# Reworking a nanobody against a protein adenylyltransferase, variant by variant

Target, a protein adenylyltransferase (possibly one domain of it): MITLEDARRVIREHFDELRKLYGVKDIEIFGSYARNEQRTDSDLDLLVEFEQPVGLLTISMLQVHLSELLGVEVDVVPKNSLRKELWDEVSREAVKV
Starting binder, a nanobody: QVQLQESGGGLVQAGGSLRVSCAASGRTSGIPVTAWFRQAPGKEREFLAAMTKLGYTAYGDSVRGRFTISRDYAKNSVDLQLDGLRPEDTAVYYCAAESRVIVGGVLVVAYYWGQGTQVTVSS

In silico complex, binder last:
């Protein structure tokens, strides 16, 4: 099980690669990891902004890539896809990578 | 504006191997992801493997360790090597690409699919 800070460090170390491969502009962590409530089987929830429009194949590849780098299941939510019912809650807890 | 053509399907005995190829033509620069899917009769289309433009790969759970996606620079294709084939691998194998196109001055995501190539595995 990794910590919030472990996740931030690893993602930062690979950020240039993620930008080149997937067009990632910004990544924030939210959910249980951001609250320090994660369990061994918790997904790492990421809010991701992209430089240009991306589709499901690109998003899926990013999830796999990050899951392999981090050794945990990663769930990528594109920032423009976040349901508005969740905007305030997610924005308050989200942690910049 | 992108055309995908699969080739390399055929009939093979169980335990055998095939290589299927996906050639892209048209406006192919900037395709971020190319993927292989399959669909058996009466079943949903199943993800098999994908490759990014710079070579990062991912595999579906059912085929991990048996199928290998690669780029063939001589043929300018994205290939899927199918090893250890079983009768349940019998399906039409489809190549797909995610790309971006301009429609009415707006950049949008577009998906392109080939017509598919039949793979039949006999017992």
């Amino acid at each position: 099980m990794i910590t919030l800070e472990d996740a931030r460090r690893v993602i930062r170390e690979h950020f240039d690669e993620l930008r080149k491969l997937y067009g990632v502009k910004d990544i924030e962590i939210f959910g249980s990891y951001a609250r320090n409530e994660q369990r061994t089987d918790s997904d790492l929830d990421l809010l991701v902004e992209f430089e240009q429009p991306v589709g499901l194949l690109t998003i899926s590849m990013l999830q796999v890539h990050l899951s392999e780098l981090l050794g945990v299941e990663v769930d990528v939510v594109p920032k423009n896809s976040l349901r508005k019912e969740l905007w305030d809650e997610v924005s308050r807890e989200a942690v910049k990578v | 504006q992108v055309q995908l053509q699969e080739s390399g399907g055929g009939l093979v005995q169980a335990g055998g191997s095939l290589r299927v190829s996906c050639a892209a033509s048209g406006r192919t620069s900037g395709i971020p992801v190319t993927a292989w899917f399959r669909q058996a009769p009466g079943k949903e289309r199943e993800f098999l493997a994908a490759m990014t433009k710079l070579g990062y790969t991912a595999y579906g759970d059912s085929v991990r360790g048996r199928f290998t996606i690669s780029r063939d620079y001589a043929k300018n294709s994205v290939d899927l090597q199918l090893d250890g084939l079983r009768p349940e691998d019998t399906a039409v194998y489809y190549c797909a690409a995610e790309s971006r196109v301009i429609v009415g001055g707006v950049l949008v995501v577009a998906y392109y699919w080939g017509q598919g190539t039949q793979v039949t595995v006999s017992s």

Everything below, shapes and binding verdicts alike, is computed from predicted structures, not measured. Whether any of these designs really binds is unknown. Numbering is sequential along each chain, not an antibody scheme.

The target site has three parts: a helical stretch with K20, L21 and Y22, a loop running Q52, P53, V54, G55, and a helix carrying L56, L57, T58, M61, V64, H65 and E68. It is mostly greasy, with a few polar and charged spots at the edges and exposed backbone in the loop.

In the starting nanobody, CDR2 covers the helices: T52 touches Y22 and M61, L54 touches L21, and Y56 sits on M61 and H65 and hydrogen-bonds to E68. CDR3 handles the loop. There, E98 hydrogen-bonds to T58 and to the backbone of G55, L57 and T58, R100 bonds to Q52 and the backbone of P53, and L107 and V109 supply greasy contact. V33 in CDR1 rests on L57, T58 and M61. Each variant below is built on the incumbent, the best design so far.

## 1. P32L, L54Y and Y56R

This variant changes one CDR1 residue and two in CDR2. P32 only grazes the target's T58, L54 rests on L21, and Y56 contacts M61 and H65 and hydrogen-bonds to E68.

Relative to the incumbent, the three mutations together are predicted to make a much better binder of the target. L32 now reaches V54, Y54 touches K20 as well as L21, and R56 keeps H65 and forms a salt bridge with E68. The opposite charges of R56 and E68 are a plausible contributor, but nothing here separates the three mutations. All three carry forward.

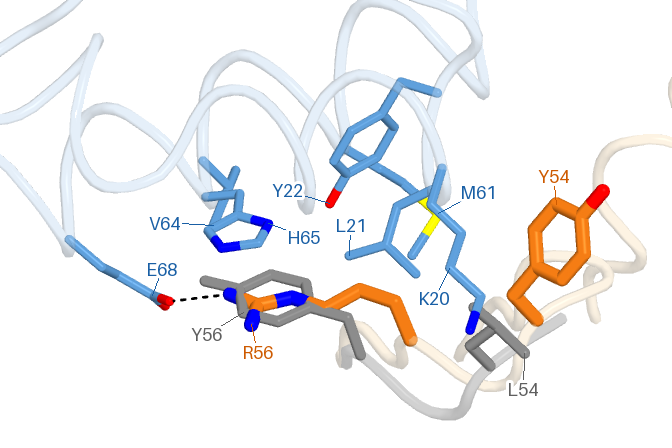
Close-up of Y56R and L54Y near the target's K20, L21, M61, H65 and E68, with the old side chains gray, the new ones orange and the target's residues blue. Throughout, dashed lines are the polar contacts of just the one model drawn; some don't hold up in repeat predictions, and the text doesn't count them.

## 2. R56V and L107F

R56 in CDR2 contacts H65 and holds the salt bridge with E68. L107 in CDR3 sits against Q52 and P53.

Within the binder, the paired change is predicted to decrease affinity for the target. V56 touches L21 and M61 instead, while F107 meets the same two residues as the leucine did. The likelier cause is the lost charge pairing with E68, which valine cannot replace, though F107 isn't cleared. The incumbent stays.

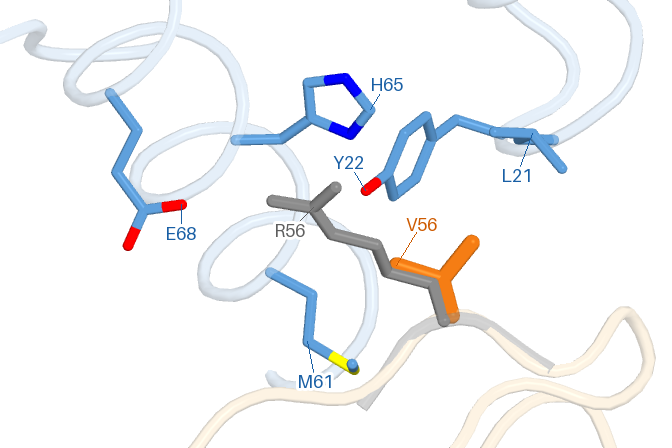
Close-up of R56V near the target's L21, M61, H65 and E68.

## 3. A35F, R56Q and R100T

A35 in CDR1 only brushes L57. R56 has its contact with H65 and its salt bridge with E68. R100 in CDR3 hydrogen-bonds to Q52 and to the backbone of P53.

For this trio, the model expects binding to fall, and by a lot. It doesn't place the variant reliably, so there are no new contacts to read. Glutamine has no charge to offer E68 and threonine is much shorter than arginine, so lost polar contacts may be part of it, but the three can't be told apart. The incumbent stays.

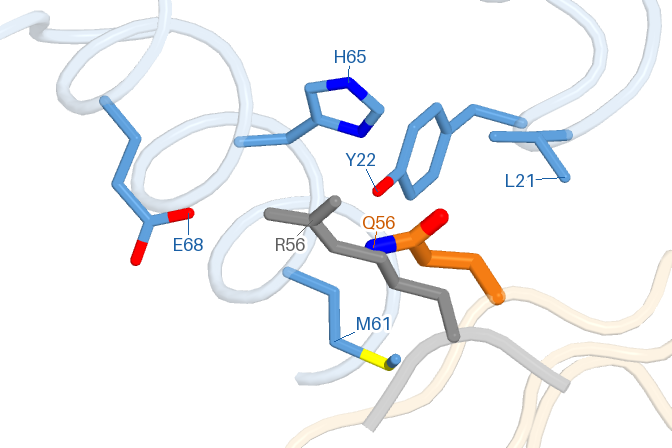
Close-up of R56Q near the target's L21, M61, H65 and E68.

## 4. V109I

This is a single mutation in CDR3, where V109 rests on P53 and V54 of the target loop.

As a result of V109I, predicted affinity toward the target is neither gained nor lost. I109 keeps both contacts and adds G55. The two side chains are both greasy and close in size, which probably explains the tie. The incumbent keeps its valine.

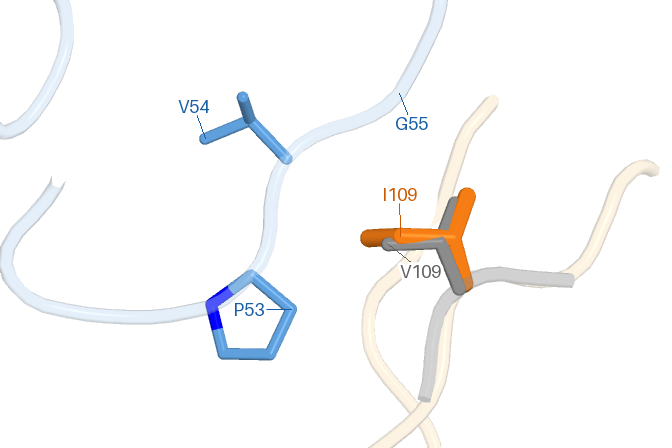
Close-up of V109I near the target's P53, V54 and G55.

## 5. A50P, T57I and Y111K

A50 in CDR2 touches M61, and T57 nearby just grazes it. Y111 in CDR3 lies on L57 and hydrogen-bonds to the backbone of L56.

After these three mutations, the predicted affinity for the target is far lower. The model again finds no dependable position for the variant, so the contacts can't say which mutation is responsible. The incumbent stays.

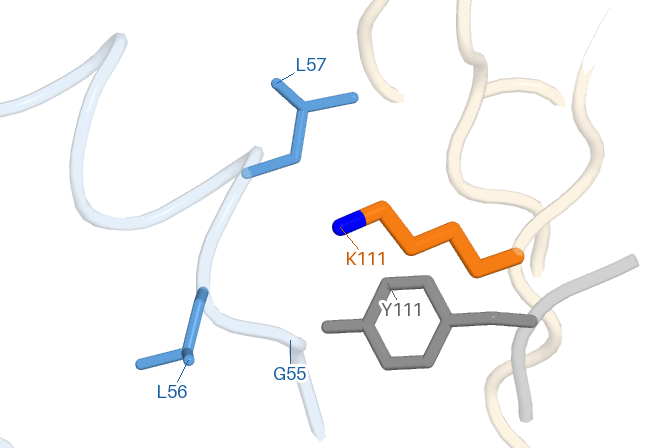
Close-up of Y111K near the target's G55, L56 and L57.

## 6. T52N

Another single mutation, this time in the middle of CDR2. T52 touches M61 and little else.

If I had to sum up T52N in a word, it'd be "better", as a prediction. N52 keeps M61 and adds a hydrogen bond to the backbone of L21, while R56 and A58 now also touch M61. Asparagine's polar side chain probably suits this spot because it can satisfy exposed backbone beside a greasy contact. With only one mutation made, the credit is N52's. It becomes part of the incumbent.

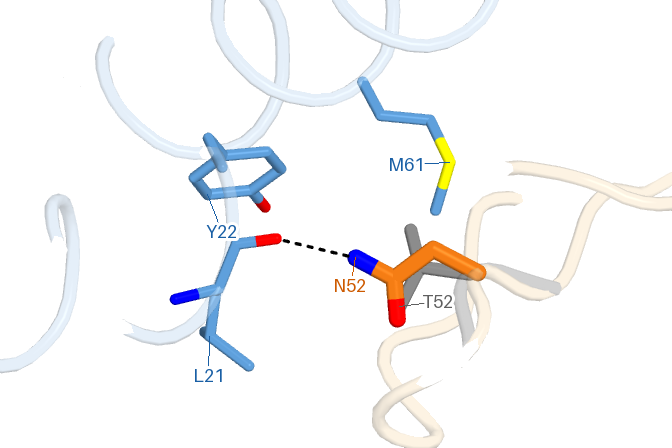
Close-up of T52N near the target's L21, Y22 and M61.

## 7. Y54R and Y111R

Y54 in CDR2 rests on L21. Y111 in CDR3 touches L57 and hydrogen-bonds to the backbone of L56.

Relative to the incumbent, this pair is predicted to make an equivalent binder of the target. R54 still touches L21 and gains a hydrogen bond to the backbone of K20. R111 keeps L57 but loses the bond to L56, and E98 drops its bonds to G55 and T58. Gains at one end may be offsetting losses at the other. The incumbent stays.

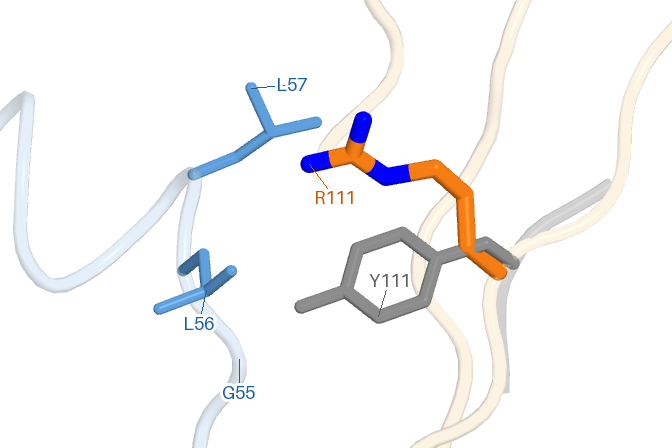
Close-up of Y111R near the target's G55, L56 and L57.

## 8. V33N and T57V

V33 in CDR1 sits against L57, T58 and M61. T57 in CDR2 barely meets M61.

Within the binder, the two changes are predicted to decrease affinity for the target severely. N33 hydrogen-bonds to T58 and still touches L57, but it gives up M61. V57 grazes M61 much as threonine did, and N52 loses its bond to the backbone of L21. A polar side chain is probably a poor match for the greasy surface at L57 and M61, though T57V can't be ruled out. The incumbent stays.

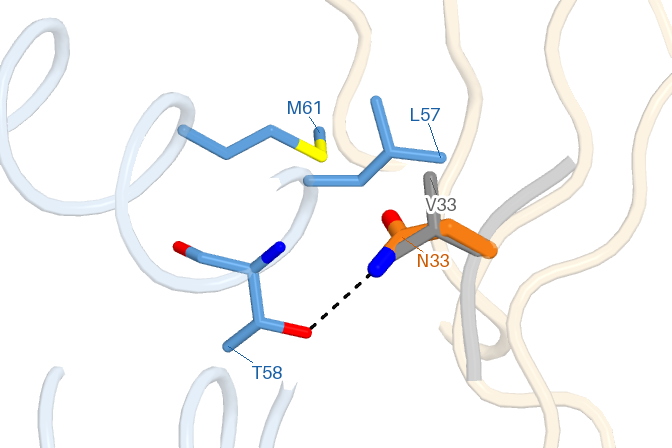
Close-up of V33N near the target's L57, T58 and M61.

## 9. M51Y and N52F

Both are in CDR2. M51 hardly meets M61, while N52 touches M61 and hydrogen-bonds to the backbone of L21.

For M51Y with N52F, the model expects binding to fall steeply. Yet F52 touches more than asparagine did, namely L21, Y22, T58 and M61, and R56 picks up a hydrogen bond to Y22. Y51 makes no steady contact. Phenylalanine's side chain can't hydrogen-bond to L21's backbone, which may matter, but the contacts don't account for so large a drop. The incumbent stays.

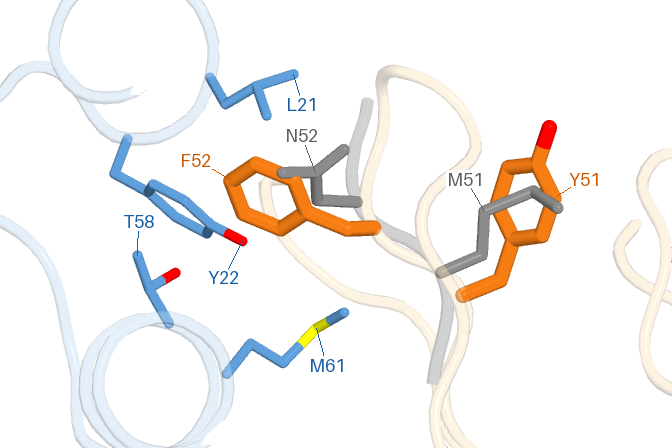
Close-up of N52F and M51Y near the target's L21, Y22, T58 and M61.

## 10. Y54H and A58S

Two more CDR2 positions: Y54 rests on L21, and A58 touches M61.

As a result of Y54H and A58S, predicted affinity toward the target is gained. H54 keeps L21 and adds a hydrogen bond to the backbone of K20, while S58 still touches M61. The new bond is the visible difference and a reasonable explanation, but the two mutations were not tried apart. Both join the incumbent.

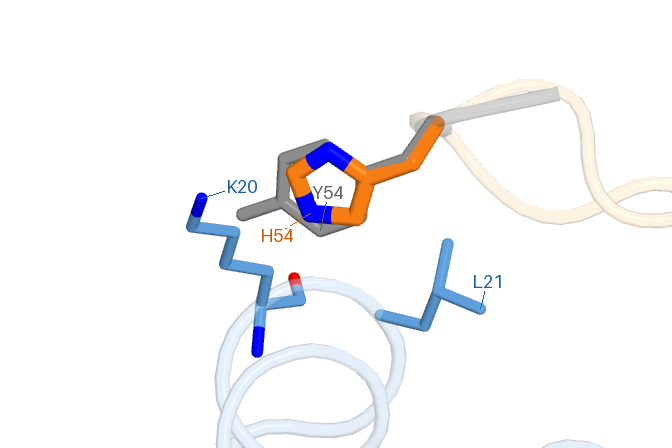
Close-up of Y54H near the target's K20 and L21.

## 11. H54Y and R56I

H54 touches L21 and bonds to the backbone of K20. R56 contacts L21, M61 and H65 and holds the salt bridge with E68.

After H54Y and R56I, the predicted affinity for the target is lower. Y54 keeps only L21, and I56 keeps L21 and M61 but loses H65 and E68. Two polar interactions disappear at once, the likely reason, with no way to split the blame. The incumbent stays.

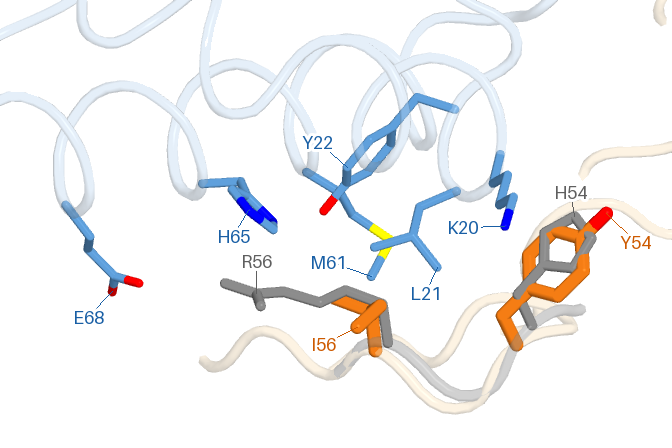
Close-up of R56I and H54Y near the target's K20, L21, M61, H65 and E68.

## 12. H54R

Here position 54 changes alone, starting from the same H54 contacts with K20 and L21.

If I had to sum up H54R in a word, it'd be "neutral", again as a prediction. R54 keeps the hydrogen bond to K20's backbone and the contact with L21, and also touches K20's side of the site. Either polar side chain seems able to do this job. The incumbent keeps its histidine.

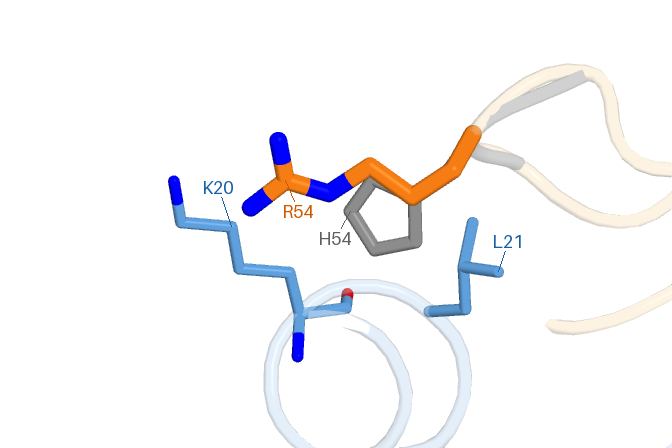
Close-up of H54R near the target's K20 and L21.

## 13. N52S, H54R and R100Y

N52 and H54 make their backbone bonds to L21 and K20. R100 bonds to Q52 and to the backbone of P53.

Relative to the incumbent, this triple is predicted to make a much poorer binder of the target. S52 keeps M61 but loses the bond to L21, and R54 keeps L21 but loses the one to K20. Y100 touches Q52 and P53 and still bonds to P53's backbone, but not to Q52. E98 also loses its bond to G55. Fewer hydrogen bonds overall is the likely theme. H54R was neutral alone, so suspicion falls on the other two or on the combination. The incumbent stays.

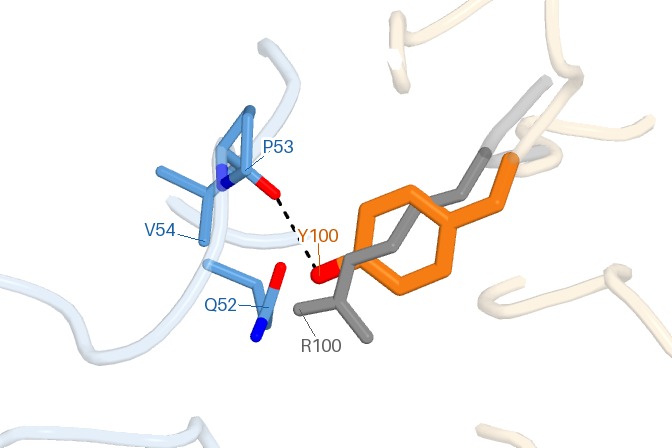
Close-up of R100Y near the target's Q52, P53 and V54.

## 14. N52M, H54M and E98L

N52 and H54 have the roles just described. E98 in CDR3 hydrogen-bonds to T58 and to the backbone of G55, L56, L57 and T58.

Within the binder, these three changes are predicted to decrease affinity for the target drastically. The model can't settle on a placement, so no new contacts can be cited. Neither methionine nor leucine has a side chain suited to replacing those hydrogen bonds, a plausible cause, though the shares are unknown. The incumbent stays.

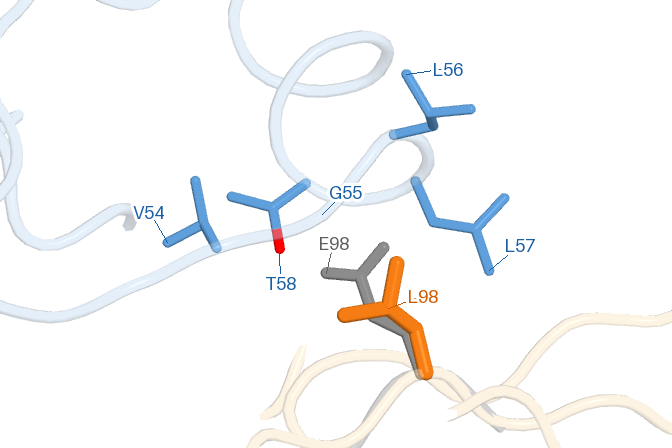
Close-up of E98L, with the variant laid onto the earlier design's pose, near the target's G55, L56, L57 and T58.

## 15. L32N and L107F

L32 in CDR1 touches V54, and L107 in CDR3 rests on Q52 and P53.

For L32N with L107F, the model expects binding to fall. N32 leaves V54 and only skims T58, while F107 keeps P53 but not Q52. Nearby, R100 loses its hydrogen bonds to Q52 and P53, and Y111 loses L57. Swapping a greasy side chain for a polar one beside V54 probably hurts, but F107 may share the blame. The incumbent stays.

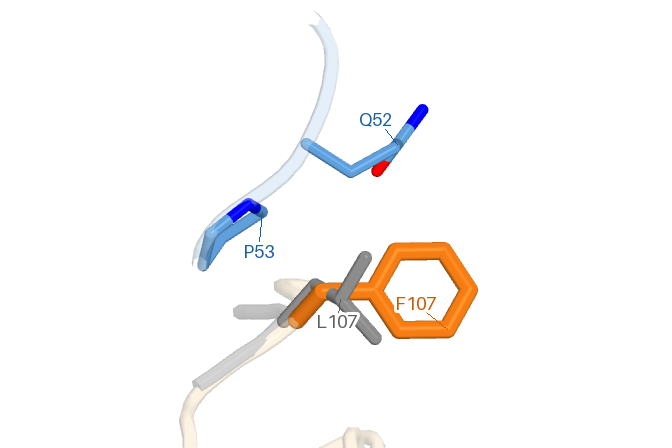
Close-up of L107F near the target's Q52 and P53.

## 16. R100Q

The last variant changes R100 alone, with its bonds to Q52 and the backbone of P53.

As a result of R100Q, predicted affinity toward the target is neither gained nor lost. Q100 keeps the bond to P53's backbone and lets go of Q52. That surviving bond may be the part that counts. The incumbent keeps its arginine.

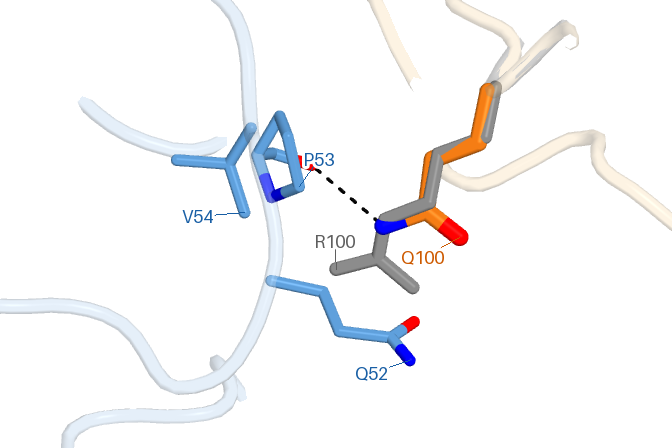
Close-up of R100Q near the target's Q52, P53 and V54.

## The final design

The overall best is the variant from trial 10, predicted to bind far better than the start. It carries P32L, T52N, L54H, Y56R and A58S.

Final binder: QVQLQESGGGLVQAGGSLRVSCAASGRTSGILVTAWFRQAPGKEREFLAAMNKHGRTSYGDSVRGRFTISRDYAKNSVDLQLDGLRPEDTAVYYCAAESRVIVGGVLVVAYYWGQGTQVTVSS

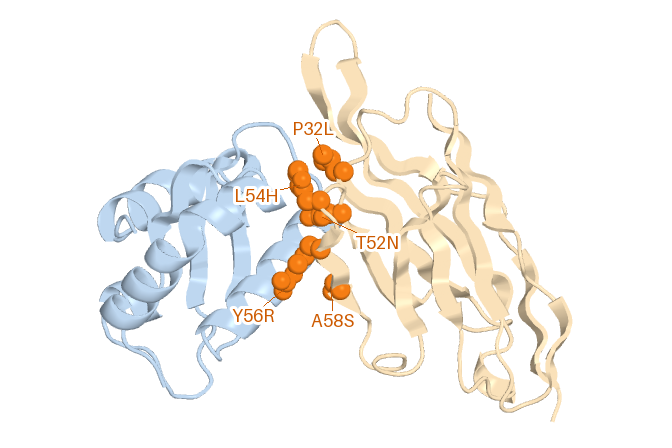
The whole final complex, target pale blue and binder pale orange, with the side chains that differ from the start as orange spheres.

## What this target wants from a binder

The predictions favor a CDR2 that mixes polar reach with greasy contact. The clearest lesson is at 52, where asparagine wins on its own by bonding to L21's backbone while touching M61. Serine, phenylalanine and methionine there all appear in much poorer variants, though always with other mutations. At 54, a polar side chain that reaches K20's backbone and still touches L21 looks right, and histidine and arginine are interchangeable when swapped alone. At 56, arginine suits E68. Valine, glutamine and isoleucine all come with losses, but never by themselves.

In CDR3, E98 looks like the anchor for the loop and the start of the next helix. Replacing it with leucine coincides with a collapse, yet the variant in trial 7 holds despite losing some of its bonds, so not every one seems essential. Position 100 needs a hydrogen bond to P53's backbone more than it needs arginine, since glutamine does as well. Position 109 wants a modest greasy side chain, either valine or isoleucine. Leucine is the safer choice at 107, as both variants with phenylalanine are worse, each with a second mutation. Y111 is less clear: arginine is tolerated alongside Y54R, while lysine appears only in a failed triple.

In CDR1, greasy residues at 32 and 33 fit V54, L57 and M61, and asparagine at either place comes with a loss. The broad things to avoid are polar side chains against that greasy patch, and greasy ones where the target offers E68 or open backbone. More contact is not enough by itself, as F52 shows.